# Mutations in a nanobody directed at thioredoxin

A lysine marks the face of thioredoxin considered here, carrying a positive charge on a helix that also presents glutamates and leucines. Another helix and a short loop between strands complete the site. A nanobody was mutated against this surface, with each design compared with its parent, the best design up to that point. All structures and binding effects described here came from computation, and none is an experimental measurement.

Thioredoxin sequence: MANDINASDWEQKVMNSDKPVVVDFWHEQCVWCQRLNPVYEELSNEYDEASFLKLNGRAGPENMELSQKLGIMGTPTMKIFCQGREVGEIVGFRDKNNLKSEIDNLLGESEECLTQSSKV

Starting nanobody sequence: QVQLQESGGGLVQAGGSLRLSCAASEHIPNIENVGWFRQAPGKEREFVAAIRSFGSGTYYADSVKGRFTISRDNAKRTQYLQMSSLKPEDTAVYYCAADELIQAVTRPDFYDYWGQGTQVTVSS

A model of the two together, with the target as the first chain:
Amino acid sequence: MANDINASDWEQKVMNSDKPVVVDFWHEQCVWCQRLNPVYEELSNEYDEASFLKLNGRAGPENMELSQKLGIMGTPTMKIFCQGREVGEIVGFRDKNNLKSEIDNLLGESEECLTQSSKV
Amino acid sequence: QVQLQESGGGLVQAGGSLRLSCAASEHIPNIENVGWFRQAPGKEREFVAAIRSFGSGTYYADSVKGRFTISRDNAKRTQYLQMSSLKPEDTAVYYCAADELIQAVTRPDFYDYWGQGTQVTVSS
């Protein structure tokens, strides 16, 4: 299940997570975000050893500031974090199979993810 | 080449206070995290406190929470660690550190810029 967060959740749910974290940066006027939503939700239910989160980059000044500082240039953008470090990003829409493949590749390429998610 | 410089360390009796300062030798654009770490003899370097450039984000190790306060003066490119109710176990070399990425604040290996350290000694 994909959970919505705000910037105030960032430290606890992303930086201090005990598992790899995927964050979908989106907003209400993003057509491709709407198309991604069911794909993202399906994948979120297939990963027991990773957290799937969503951050609306236009929901208030703190979310906007965080998105800008993280370098979000377009939506949807999914960023992956392990042990409080960004290990990769996926910019734009993907179908389920391609999104899963890209997430799995990013998780498999980083030492931070491998040591954090040895049970994934 | 950017260097950080700590000041304000010294000898203080238990229950006392010190204020540490950390200044950069030159401007570091886009600093996102500023932190303090400490290392006692024979121990690993450990997290003390950190402050982020966004939100009102301050973070403290459990051992110092309620006693230490981190703050930042962006105009002076200086950060401060106010230490109160000091205990002998707070004795250590204190290091300031800075990082340009939004990363976990408690990991010393994530910080790119470090000071040389300042000794704090708390006598009983």

Residues are numbered sequentially along each chain, without an antibody numbering scheme. In the starting model, Glu32 of the nanobody's CDR1 formed a salt bridge with thioredoxin's Lys69. From CDR2, Arg52 and Tyr59 met the target's Glu11, while Phe54 lay against Glu65, Leu66 and Lys69. From CDR3, Ile102 touched the target's Lys69 and Leu70, and Gln103, Ala104, Arg107 and Phe110 engaged the stretch from Gln83 to Arg85.

## R107E

The R107E design was predicted to bind far more weakly than the starting nanobody. Arg107 in CDR3 had hydrogen-bonded to the target's loop residue Gln83, whereas the glutamate variant could not be placed reliably on thioredoxin. Glutamate is shorter, oppositely charged and unable to donate hydrogen bonds, and any of these differences might have mattered.

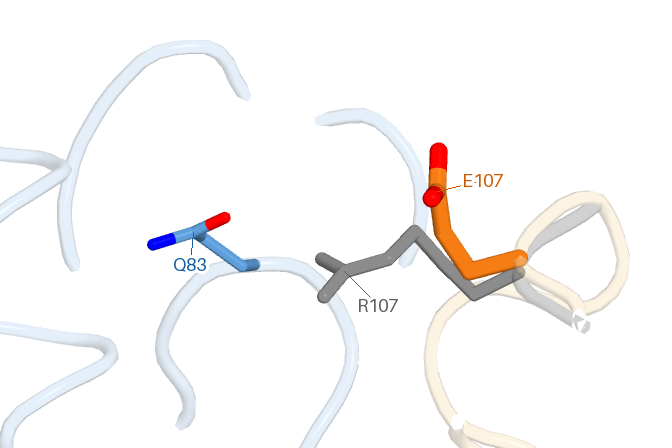
R107E is overlaid on the parent's pose beside Gln83, with the old side chain in gray, the new one in orange and target residues in blue. Throughout, dashed lines are the polar contacts of just the one model drawn; a bond that most other predictions lack is treated as absent in the text.

## R52T and G55S

Combining R52T and G55S in CDR2 produced a large predicted loss. Arg52 had formed a salt bridge with the target's Glu11, and Gly55 had only grazed Glu65. The variant had no dependable binding mode. Threonine offers neither the reach nor the charge of arginine, making the salt bridge a plausible casualty, but the two mutations were not tested separately.

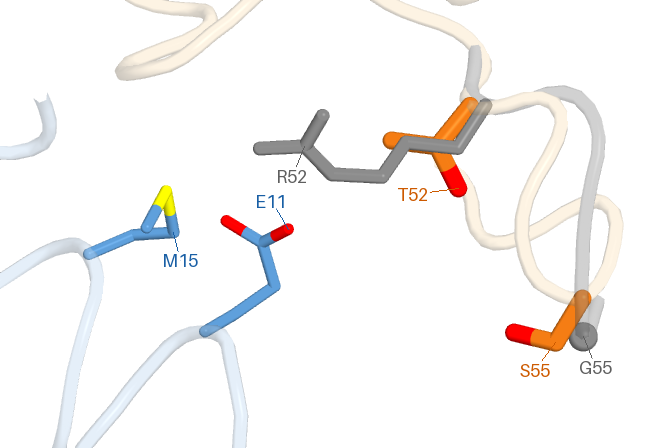
R52T and G55S are superimposed on the parent's pose near the target's Glu11 and Met15.

## S53W

S53W was predicted to be strongly deleterious. Ser53 in CDR2 had made only light contact with the target's Glu65 and Lys69, yet with tryptophan there the model settled on no convincing complex. The bulky indole may have crowded the helix or disturbed the CDR2 loop, and it also removed the serine hydroxyl.

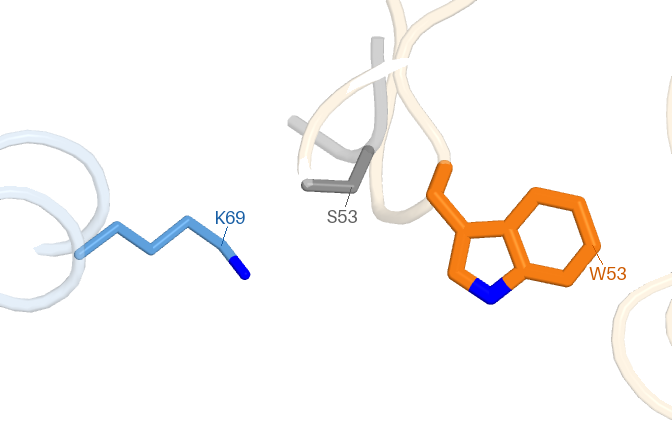
S53W is placed on the parent's pose next to the target's Lys69.

## Y59N

The Y59N design was far inferior by the score. The ring of Tyr59 in CDR2 had rested against the target's Glu11, and the asparagine variant gave no trustworthy pose. Although polar, asparagine probably lacked the length and broad surface needed to cover the glutamate. The starting nanobody remained the parent.

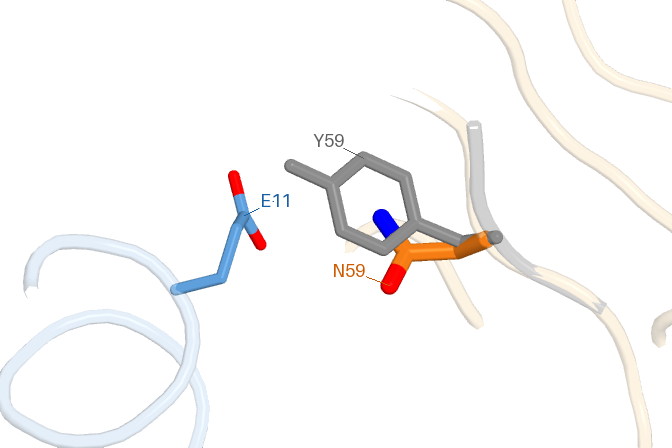
Y59N is overlaid on the parent's pose alongside the target's Glu11.

## A104K

A104K was predicted to bind more tightly, and it became the parent. Like the alanine before it, Lys104 in CDR3 packed against the target's Gly84 and formed a backbone-to-backbone hydrogen bond with it. Elsewhere, the nanobody's Tyr59 gained a hydrogen bond to Glu11. Since the main contacts at the mutated position were unchanged, they did not explain the gain. A long, flexible side chain may have helped the nanobody settle into a better position.

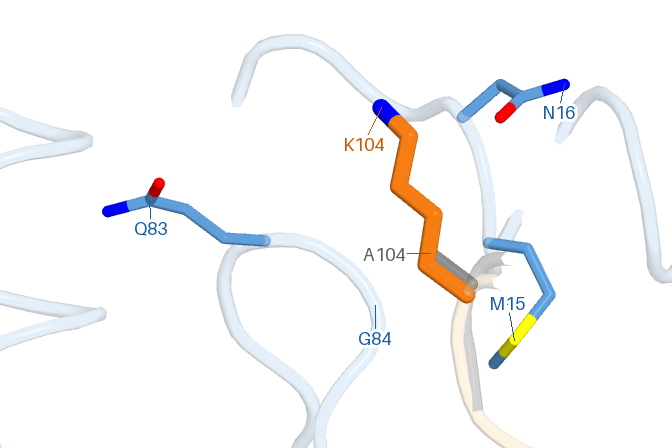
A104K is shown among the target's Met15, Asn16, Gln83 and Gly84.

## R107L and D109Y

Together, R107L and D109Y were predicted to bind much worse than the parent. In CDR3, Arg107 had supplied the hydrogen bond to the target's Gln83, while Asp109 had just reached Arg85. No reliable complex emerged once both charges were gone. Leucine cannot hydrogen-bond through its side chain, so the result was consistent with a need for Arg107, although the tyrosine could also have been responsible.

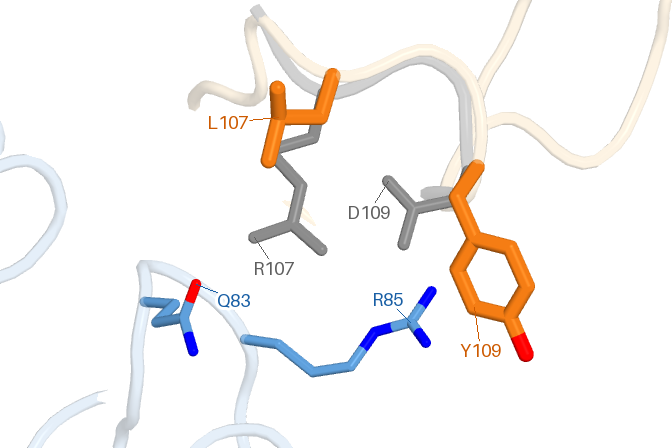
R107L and D109Y are superimposed on the parent's pose near the target's Gln83 and Arg85.

## G55L

G55L brought a predicted gain and was carried forward with Lys104. Gly55 in CDR2 had no persistent contact with thioredoxin, whereas leucine reached the helix and packed against Glu62. A glutamate has nonpolar methylene groups behind its charged tip, and covering these may have extended the interface. The design advanced even though the nanobody's Ile102 lost its contact with Leu70.

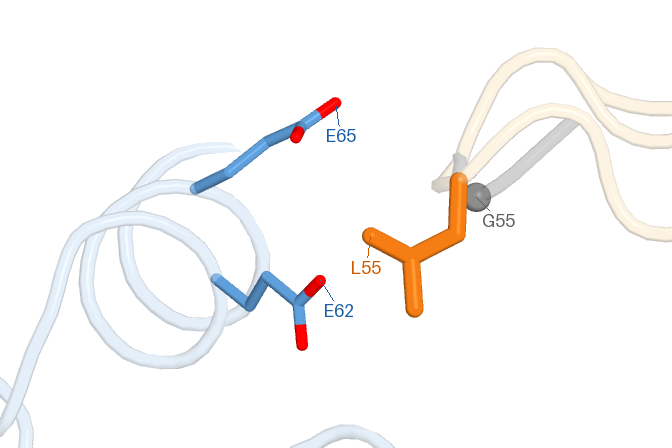
G55L is shown beside the target's Glu62 and Glu65.

## K104I

The K104I design was predicted to bind far more weakly. Isoleucine preserved both the backbone hydrogen bond and the packing with the target's Gly84. The losses appeared in CDR2, where Phe54 parted from the target's Ala7 and Leu55 from Glu62. Unlike alanine and lysine, isoleucine branches close to the backbone, which may have shifted how the nanobody sat. Lys104 was retained.

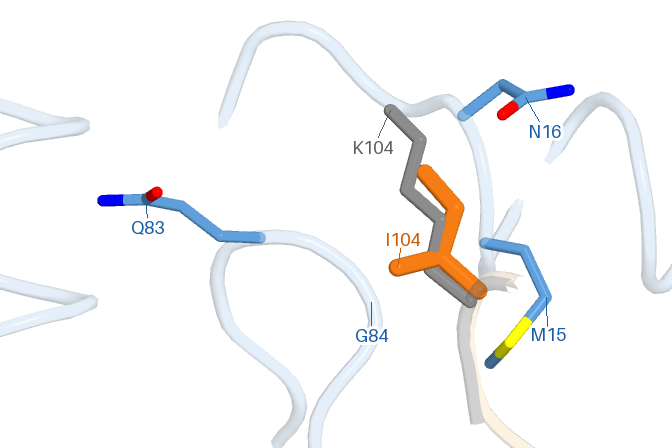
K104I is shown with the target's Met15, Asn16, Gln83 and Gly84.

## S53A

S53A was predicted to be highly deleterious. Ser53 had brushed the target's Lys69, but alanine held no lasting contact. The neighbouring Phe54 and Leu55 lost their packing against the target's Ala7 and Glu62, respectively, and the return of the contact between Ile102 and Leu70 did not compensate. Because the mutation removed only a hydroxyl, that group probably helped to position CDR2 against the helix.

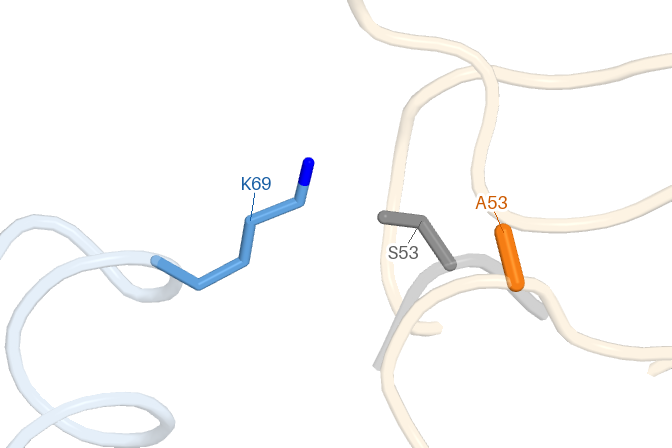
S53A is shown next to the target's Lys69.

## S53G

The S53G design was also inferior by the score, though less severely than the alanine variant. Glycine gave up the light contact with the target's Lys69, with no other notable change at the interface. Larger and smaller replacements had now both lost to serine, suggesting that its hydroxyl mattered and that size alone was not the issue. The contacts did not fully explain why glycine was better tolerated than alanine.

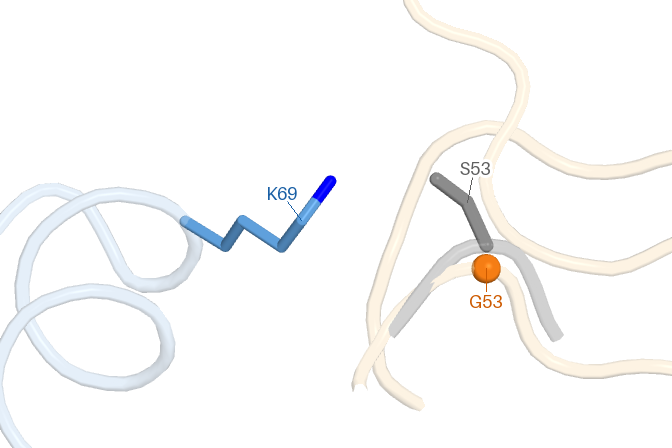
S53G is shown alongside the target's Lys69.

## K104L and R107T

Pairing K104L with R107T led to a large predicted loss. In the parent, Lys104 had lain against the target's Gly84 and Arg107 had bonded to Gln83, but the double mutant could not be docked with any certainty. It lacked two long, positively charged side chains that faced the same target loop. Neither mutation could be blamed individually, although every design lacking Arg107 had fared badly.

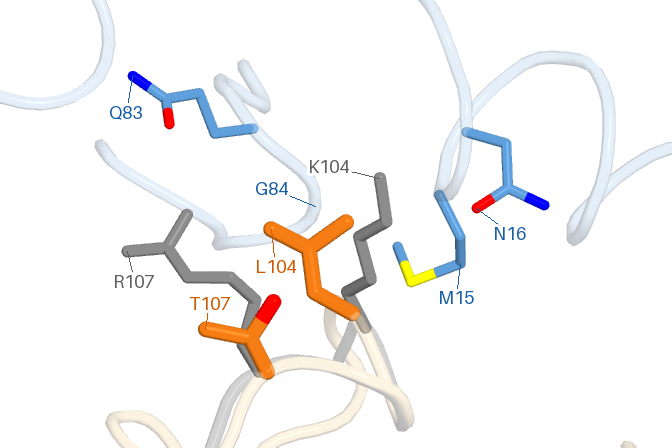
K104L and R107T are overlaid on the parent's pose near the target's Met15, Asn16, Gln83 and Gly84.

## I102L and Q103N

The design carrying I102L and Q103N was predicted to bind better and became the parent. Ile102 had packed against the target's Lys69, and Gln103 had hydrogen-bonded to Arg85. Both gave way to lighter, more dispersed contacts: Leu102 skimmed Trp10, Met15, Leu66, Lys69 and Gly84, while Asn103 skimmed Met15, Gly84, Arg85 and Glu86. Meanwhile, the nanobody's Glu32 added packing against Lys69. These conservative changes may have let CDR3 fit more comfortably, but their separate contributions were unknown.

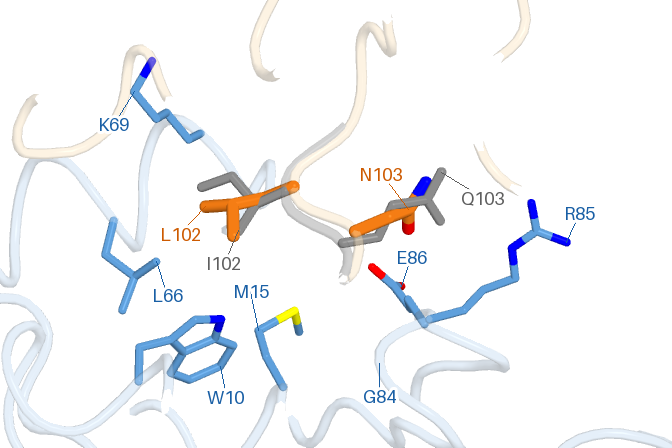
I102L and Q103N are shown among the target's Trp10, Met15, Leu66, Lys69, Gly84, Arg85 and Glu86.

## L102Y

L102Y was predicted to bind much more weakly, and leucine was kept. Where Leu102 had touched the target lightly, tyrosine packed against Trp10, Leu66 and Leu70 and hydrogen-bonded to Glu11. These apparently favourable contacts did not account for the loss. The ring may have been too large for a space that accepted isoleucine and leucine, or its hydroxyl may have competed with the nanobody's Arg52 and Tyr59 for Glu11.

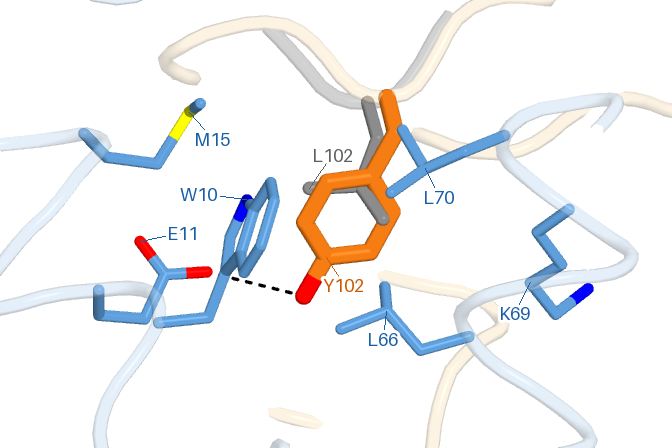
L102Y is shown with the target's Trp10, Glu11, Met15, Leu66, Lys69 and Leu70.

## F110Y

F110Y was predicted to be beneficial and joined the retained mutations. Phe110 in CDR3 had packed against the target's Arg85. Tyrosine kept that contact, added packing against Gln83 and formed a hydrogen bond to the Gln83 backbone. The likely advantage was that the ring could continue to lie against the arginine while the added hydroxyl found a polar partner.

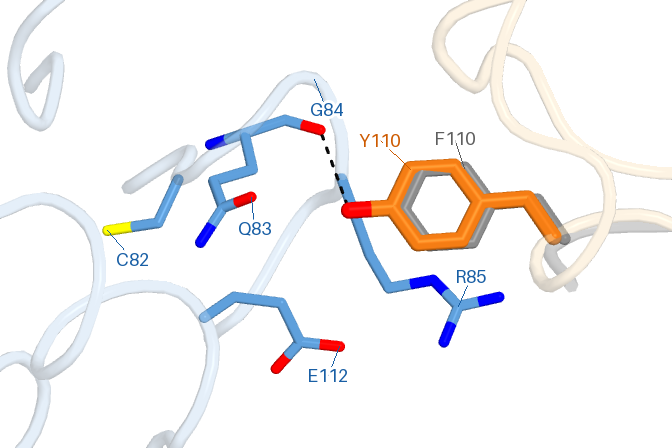
F110Y is shown near the target's Cys82, Gln83, Gly84, Arg85 and Glu112.

## F54V

The F54V design was predicted to bind worse than its parent. Phe54 in CDR2 had covered the target's Glu65, Leu66 and Lys69, whereas valine no longer reached Leu66. The nanobody's Ser53 also lost a hydrogen bond to Lys69 that was present in this parent, and Leu55 left Glu62. New backbone hydrogen bonds linking the nanobody's Asn30 and Glu100 to Lys69 did not make up the difference. The larger ring was probably needed to seat CDR2 along the helix.

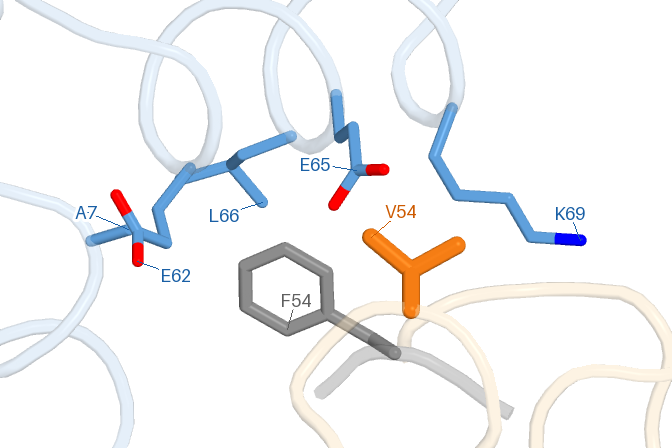
F54V is shown with the target's Ala7, Glu62, Glu65, Leu66 and Lys69.

## The resulting design

The best design overall carried G55L, I102L, Q103N, A104K and F110Y. It was predicted to bind far better than the starting nanobody, and its interface was modelled with confidence.

Final nanobody sequence: QVQLQESGGGLVQAGGSLRLSCAASEHIPNIENVGWFRQAPGKEREFVAAIRSFLSGTYYADSVKGRFTISRDNAKRTQYLQMSSLKPEDTAVYYCAADELLNKVTRPDYYDYWGQGTQVTVSS

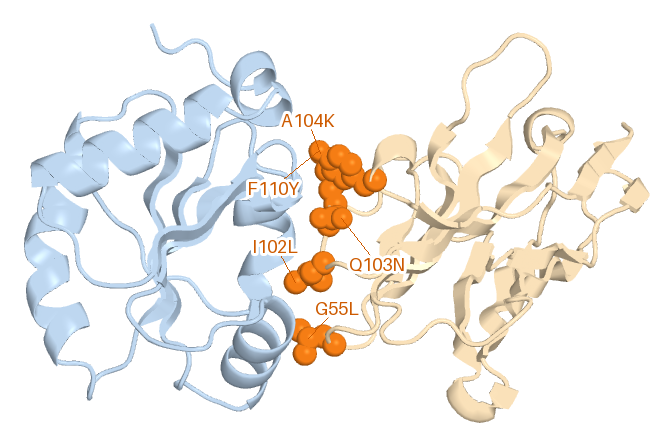
The whole final complex is shown with thioredoxin in pale blue, the nanobody in pale orange and the side chains that differ from the start as orange spheres.

## What the predictions favoured at this site

Around thioredoxin's Lys69, the predictions favoured a mixture of polar and nonpolar partners. The nanobody's Glu32, which was never varied, supplied a salt bridge, and Ser53 supplied a small hydrogen-bonding group. A large aromatic at position 54 covered Glu65, Leu66 and Lys69, while leucine at 55 reached Glu62. Position 102 suited a medium aliphatic side chain, with leucine resting against Leu70 in the final model. The target's Glu11 was best served by the positive charge of Arg52 and the ring and hydroxyl of Tyr59.

At the target's Gln83–Arg85 stretch, the preferred nanobody had Lys104 lying against Met15 and Gly84 while keeping its backbone hydrogen bond, Arg107 bonding to Gln83, and Tyr110 combining ring packing with a bond to the Gln83 backbone.

The models argued against replacing Ser53 or Arg107, shrinking the side chains at 54 or 59, and placing isoleucine at 104 or tyrosine at 102. Removing Arg52 also looked risky, although it was tested only alongside another mutation. Added contacts were not enough in themselves, and the favoured designs largely preserved the existing fit of CDR2 and CDR3 while extending it.